The target was a peptidase A2 domain-containing protein from unclassified Euryarchaeota.

Target sequence: MGRKKVVIPLQRHGSYYVNGHINDKSVTFLVDTGASVVAISGDMAKNLGVEVNHDNIQVSSTAAGYTNSYPVIFDKISVGNRDNTIVRRNVRGSVIPEMEGSRILLGMSFLGDEIDFIQDDNLLILYDDSSSSISEKDSFENSSSRSVTSSSESLKIRMQIQANIQEIGIGCFPDDIHAIWNILSIEQENNGIFLVETLPVPHVGYEKIRFHLVTPDREGVVRADCWECGSWSVLFTSS

Starting minibinder sequence: MKIFTVRVRVRDFNESRPFTFDLPNGGTVVVLSARPIRGRPAYLFTVRASFDDALAFMREASRRFRFRRR

Modelled complex:
Amino acid sequence: MGRKKVVIPLQRHGSYYVNGHINDKSVTFLVDTGASVVAISGDMAKNLGVEVNHDNIQVSSTAAGYTNSYPVIFDKISVGNRDNTIVRRNVRGSVIPEMEGSRILLGMSFLGDEIDFIQDDNLLILYDDSSSSISEKDSFENSSSRSVTSSSESLKIRMQIQANIQEIGIGCFPDDIHAIWNILSIEQENNGIFLVETLPVPHVGYEKIRFHLVTPDREGVVRADCWECGSWSVLFTSS
Amino acid sequence: MKIFTVRVRVRDFNESRPFTFDLPNGGTVVVLSARPIRGRPAYLFTVRASFDDALAFMREASRRFRFRRR
Repeated sequence: MGRKKVVIPLQRHGSYYVNGHINDKSVTFLVDTGASVVAISGDMAKNLGVEVNHDNIQVSSTAAGYTNSYPVIFDKISVGNRDNTIVRRNVRGSVIPEMEGSRILLGMSFLGDEIDFIQDDNLLILYDDSSSSISEKDSFENSSSRSVTSSSESLKIRMQIQANIQEIGIGCFPDDIHAIWNILSIEQENNGIFLVETLPVPHVGYEKIRFHLVTPDREGVVRADCWECGSWSVLFTSS
Repeated sequence: MKIFTVRVRVRDFNESRPFTFDLPNGGTVVVLSARPIRGRPAYLFTVRASFDDALAFMREASRRFRFRRR
């Protein structure tokens, strides 16, 4: 049974990103040991259904100055994949309405004292020590009747789209080398085209960017639009 | 090679003939035309390029064209 571990490769620009879930919704985290809690933007809080007590406001200090934040508790956060998942419940977090970009910061309230950090070459490896219980109960054989379903295929398509849009966003807007383009919605139109709304980082200069994909792969992007002044304008089309 | 239309932030662009645009690291893009976006300091450029070169053009063009009229 070994310890659960999550292996996170170093990205070209010196950052560690890991896929996971906040309250069972798929997200991508930036690992940030300098952050004391898990932090999300106001738009991400709305998208994830995270409620904010507006009377419980705090002032947080950042490298860019002071900003308002709202402390929250996330019911469940997981990182990793199906076979190696680290799960935490009741995770302290913050909603920072003015937070830069589409980042979701995986801070020390998740990482804590219970997760060993091992940096081996270009890998960051997270080990979950909290599952090493002293009261060892023999778990009965899980005769797995959990078969893969069409919802698993839908998740695979979403992950493929996320990865490809991340690459396009970095290519188009290189000043955002740390940007994770969090998907706000994926809708498939009657003609089979995926409409993918995203929350870009502030450096891009647009409130939202929408991609039109004929296939989930990277070159399946045939159009991108930006939201400005109450309407969609063209950023990119492919003939 | 395909035809792409890409938005580039540039205040003034005054070239009516097609030309080649040299990318960093040796790639090239054929710029076929450009038209202004009404009410914005931006143009829609029509280019012939690979997918990756069209993205690179979108990234590089605003910087390079911004300083043409010194």

All structures and outcomes reported here were predicted by modelling and, though plausible, have not been verified experimentally.

In round 1, the Arg7→Pro variant showed far poorer predicted binding than the starting design. In the binder's first strand, Arg7 had formed a salt bridge with target Glu228 and both packed and paired backbones with target Leu235. The variant had no reliable docking, probably because proline lacks both the charge and the backbone NH used in strand pairing.

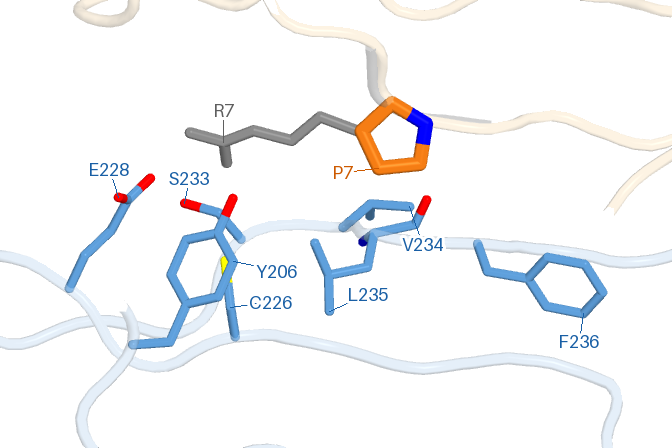
Arg7→Pro near target Glu228 and Leu235, with the old side chain gray, the new one orange and target residues blue. These views use one predicted model apiece and draw its polar contacts as dashes; only those that persist from model to model count as bonds in the text.

In round 2, the binder with Phe51→Ile was a much weaker predicted hit than the current lead, still the starting design. From the binder's first helix, Phe51 had rested against target Arg218, Glu219 and Phe236. No dependable complex emerged, suggesting that a branched aliphatic side chain could not replace the flat ring.

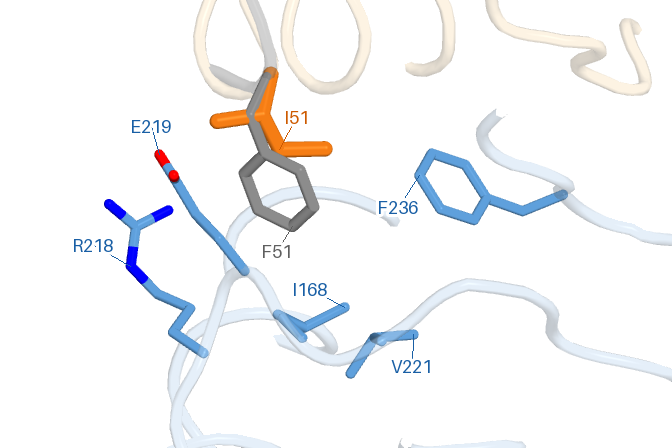
Phe51→Ile beside target Arg218, Glu219 and Phe236.

For Val10→Ala, round 3 computed tighter binding, and this variant became the current lead. Neither residue at this binder loop position touched the target consistently. Elsewhere, binder Thr5 gained a hydrogen bond to target Thr237, and binder Phe51 lost contact with target Phe236. Any benefit was presumably indirect.

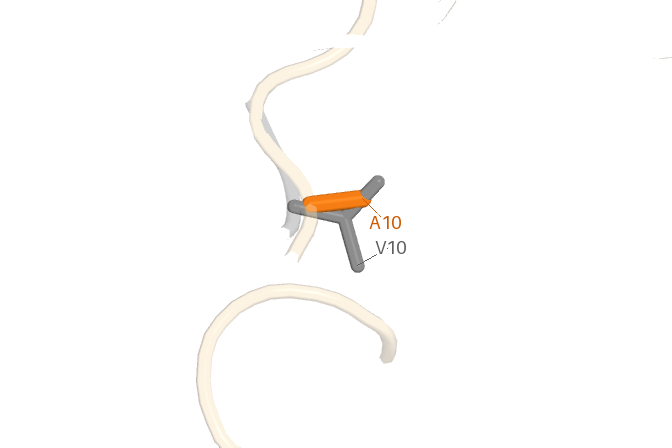
Val10→Ala, with no target residue near enough to be drawn.

In round 4, the Phe51→Asp variant showed far poorer predicted binding. The ring's packing against target Arg218 and Glu219 gave way to an uncertain docking. Aspartate removed the aromatic surface and may also have been repelled by that glutamate.

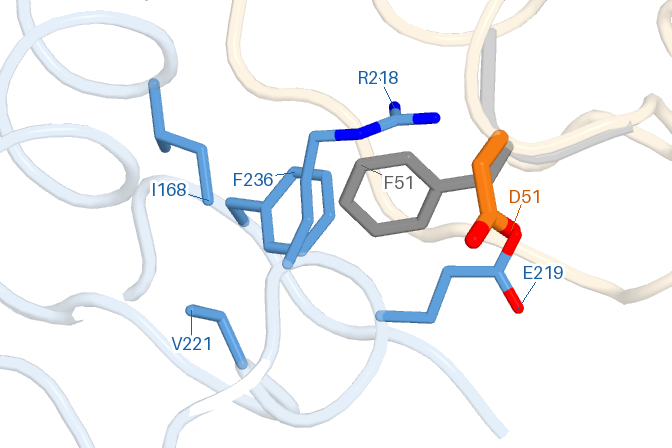
Phe51→Asp beside target Arg218 and Glu219.

The binder with Arg9→Leu, in round 5, was a much stronger predicted hit and became the current lead. In the preceding lead, Arg9 of the first strand had no persistent partner, whereas leucine packed against target Pro174, a plausible nonpolar match. Hydrogen bonds also appeared from binder Thr5 to target Thr237, binder Arg7 to the target Cys172 backbone, and binder Arg40 to target Tyr206. Arg7 lost its salt bridge with target Glu228.

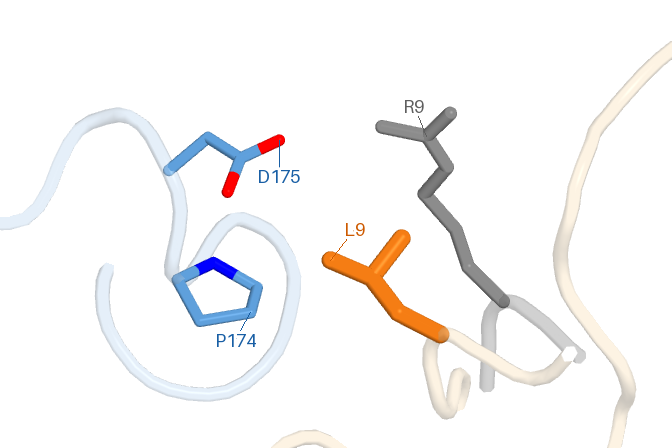
Arg9→Leu beside target Pro174 and Asp175.

For Phe4→Tyr, round 6 computed much weaker binding. Phe4, in the binder's first strand, had lain against target Phe236 and Ser238, and the variant could not be placed reliably. The added hydroxyl seemed poorly tolerated in this lead, although the contacts did not reveal why.

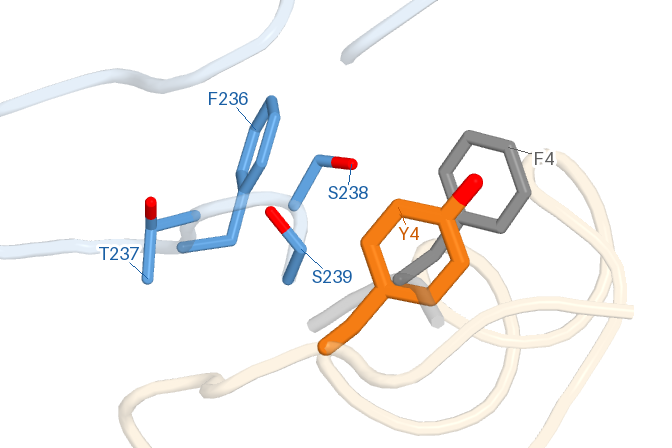
Phe4→Tyr beside target Phe236 and Ser238.

In round 7, the variant combining Phe4→Tyr and Arg38→Pro showed far poorer predicted binding, again without a credible docking. Arg38, in the binder's third strand, had made no lasting target contact. Since Tyr4 alone had behaved similarly, the proline's own effect remained unknown.

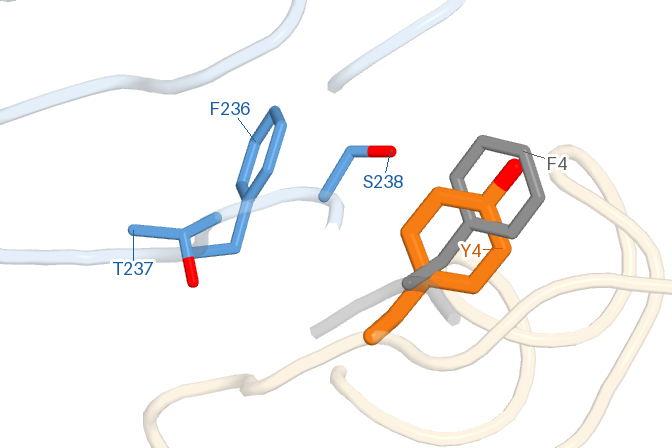
Phe4→Tyr near target Phe236, Thr237 and Ser238.

The binder with Arg7→Glu, in round 8, was a much weaker predicted hit. Arg7 had hydrogen-bonded to the target Cys172 backbone, packed against target Phe173 and Leu235, and paired backbones with the latter. No trustworthy complex remained. Glutamate could still support strand pairing, so its shorter reach and reversed charge were likelier causes.

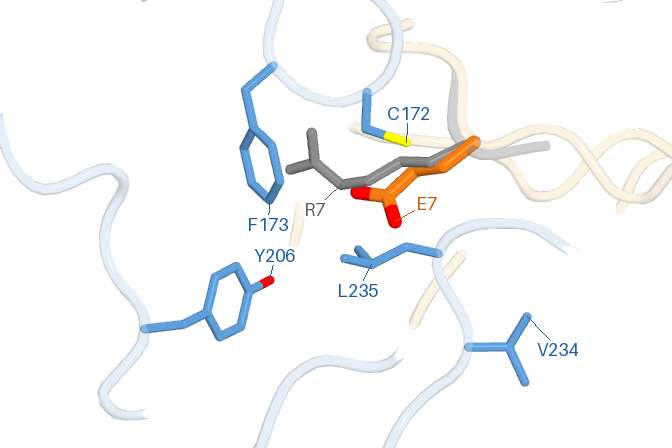
Arg7→Glu near target Cys172, Phe173 and Leu235.

For Arg40→Lys, round 9 computed much weaker binding, with no well-defined docking. From a binder loop, Arg40 had packed against and hydrogen-bonded to target Tyr206 while forming a salt bridge with target Glu228. Positive charge alone was apparently insufficient, perhaps because arginine's broad guanidinium group could engage both partners at once.

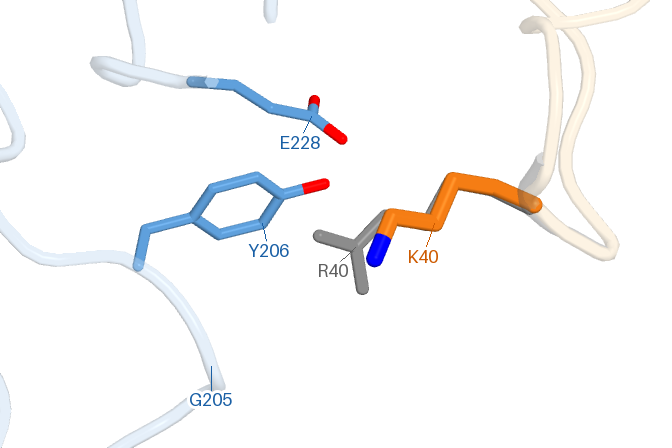
Arg40→Lys near target Tyr206 and Glu228.

In round 10, the variant carrying Phe4→Tyr and Arg11→Asp showed far poorer predicted binding. Binder loop residue Arg11 had no regular partner on the target. As with Tyr4 alone, the docking was unreliable, so Asp11 had not restored the packing against target Phe236 and Ser238.

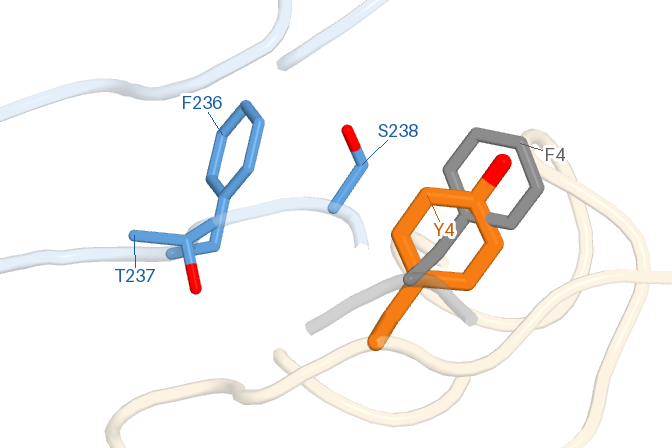
Phe4→Tyr alongside target Phe236, Thr237 and Ser238.

The binder with Lys2→Arg and Leu55→Met, in round 11, was a much weaker predicted hit. Lys2, in the first strand, had only grazed target Ser238 and Ser239. Arginine formed a salt bridge with target Glu219 and hydrogen bonds to Ser238 and the Glu219 and Val221 backbones. In the binder's helix, position 55 exchanged target Glu167 for Cys172 and Phe236.

The binder shifted, gaining further polar contacts through Arg7 and Arg59, but its Phe4 left target Phe236 and its Thr5 lost hydrogen bonds to target Thr237. Disturbance of the first strand may have outweighed the gains, though neither replacement was tested alone.

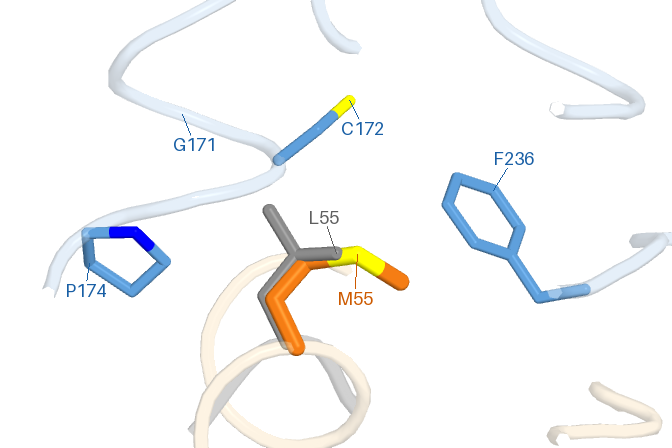
Leu55→Met near target Cys172 and Phe236.

For Arg40→Val, round 12 computed weaker binding. Valine scarcely reached target Glu228 and lost the contacts with target Tyr206, while binder Arg7 lost its hydrogen bond to target Cys172. This again suggested a need for arginine, but did not explain why valine fared less badly than lysine.

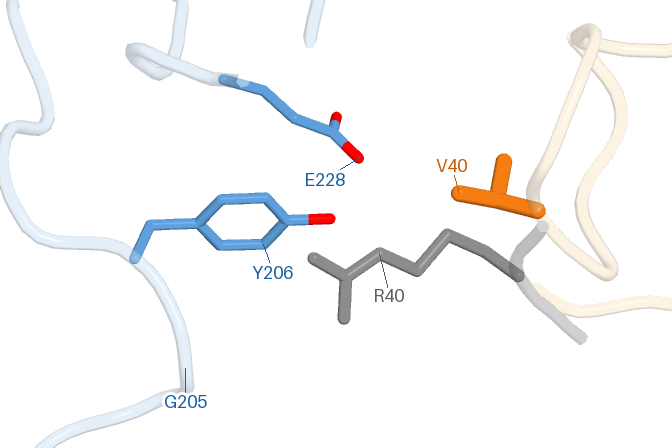
Arg40→Val near target Tyr206 and Glu228.

In round 13, the variant with Arg11→Asp and Phe51→Tyr showed better predicted binding and became the current lead. Position 11 still made no sustained target contact. Tyr51 kept the packing against target Arg218 and Glu219, consistent with a preference for an aromatic ring. Binder Arg7 switched its hydrogen bond from target Cys172 to Tyr206. The gain could not be assigned to either replacement individually.

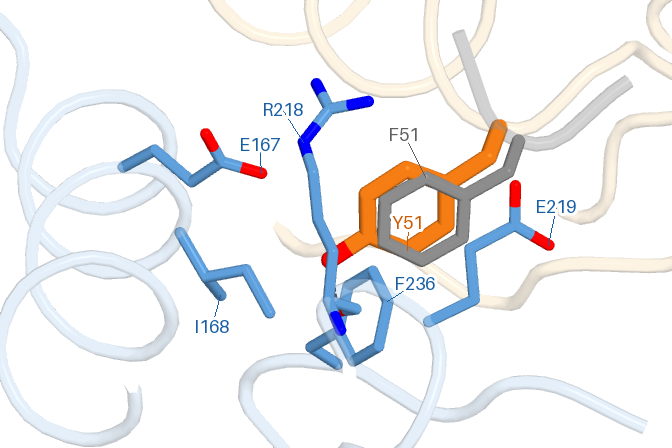
Phe51→Tyr beside target Glu167, Arg218 and Glu219.

The binder with Phe4→Tyr, in round 14, was a predicted hit comparable to the current lead, which was retained. Tyr4 preserved the contacts with target Phe236 and Ser238. Hydrogen bonds formed from binder Ile3 to target Ser239 and binder Tyr51 to target Glu167. Binder Thr5 lost one to target Thr237, and binder Arg40 stopped packing against target Tyr206. This variant differed from that of round 10 only by Tyr51, which therefore appeared to make Tyr4 tolerable.

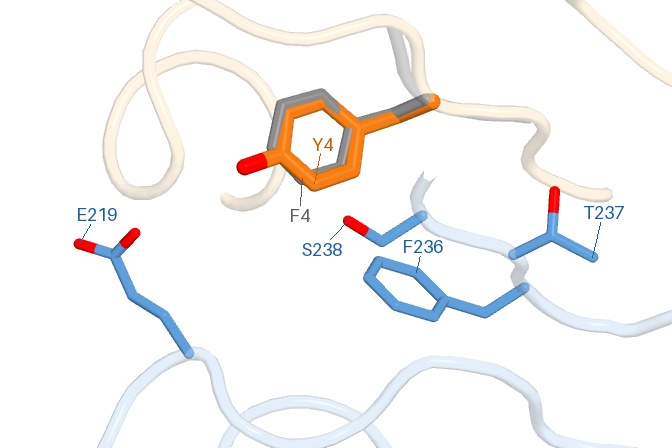
Phe4→Tyr near target Glu219, Phe236 and Ser238.

For Arg7→Ser, round 15 computed much weaker binding. Serine kept the backbone pairing and packing with target Leu235 but lost the hydrogen bond to target Tyr206, and binder Arg40 lost its salt bridge with target Glu228. Strand pairing thus seemed insufficient without arginine's long, charged side chain.

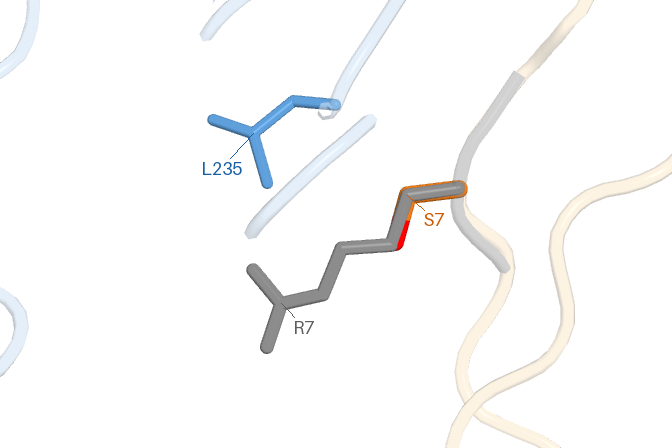
Arg7→Ser beside target Leu235.

The best design was the round 13 variant, carrying Arg9→Leu, Val10→Ala, Arg11→Asp and Phe51→Tyr. Its interface was modelled with confidence, and its predicted binding far exceeded that of the starting design.

Final minibinder sequence: MKIFTVRVLADDFNESRPFTFDLPNGGTVVVLSARPIRGRPAYLFTVRASYDDALAFMREASRRFRFRRR

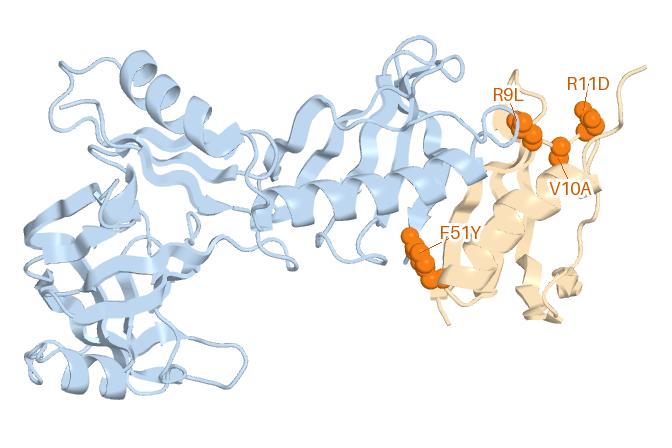
The final complex, with the target pale blue, the binder pale orange and the side chains changed from the start as orange spheres.

Overall, the predictions favored a binder strand whose Ile3, Thr5 and Arg7 paired backbones with target Ser239, Thr237 and Leu235, with Phe4 and Val6 covering target Phe236. They favored arginine at binder positions 7 and 40, near target Tyr206 and Glu228, nonpolar leucine at 9 against target Pro174, and an aromatic ring at 51 against target Arg218 and Glu219. A small residue at 10 helped without direct contact. Binder Met58 packing against target Cys172 and Phe236, and salt bridges from binder Asp52 and Arg66 to target Arg218 and Asp175, also featured but were not tested by replacement.

The predictions disfavored proline, glutamate or serine at binder position 7, lysine or valine at 40, isoleucine or aspartate at 51, tyrosine at 4 unless Tyr51 accompanied it, and extra contacts gained at the expense of the first strand's fit.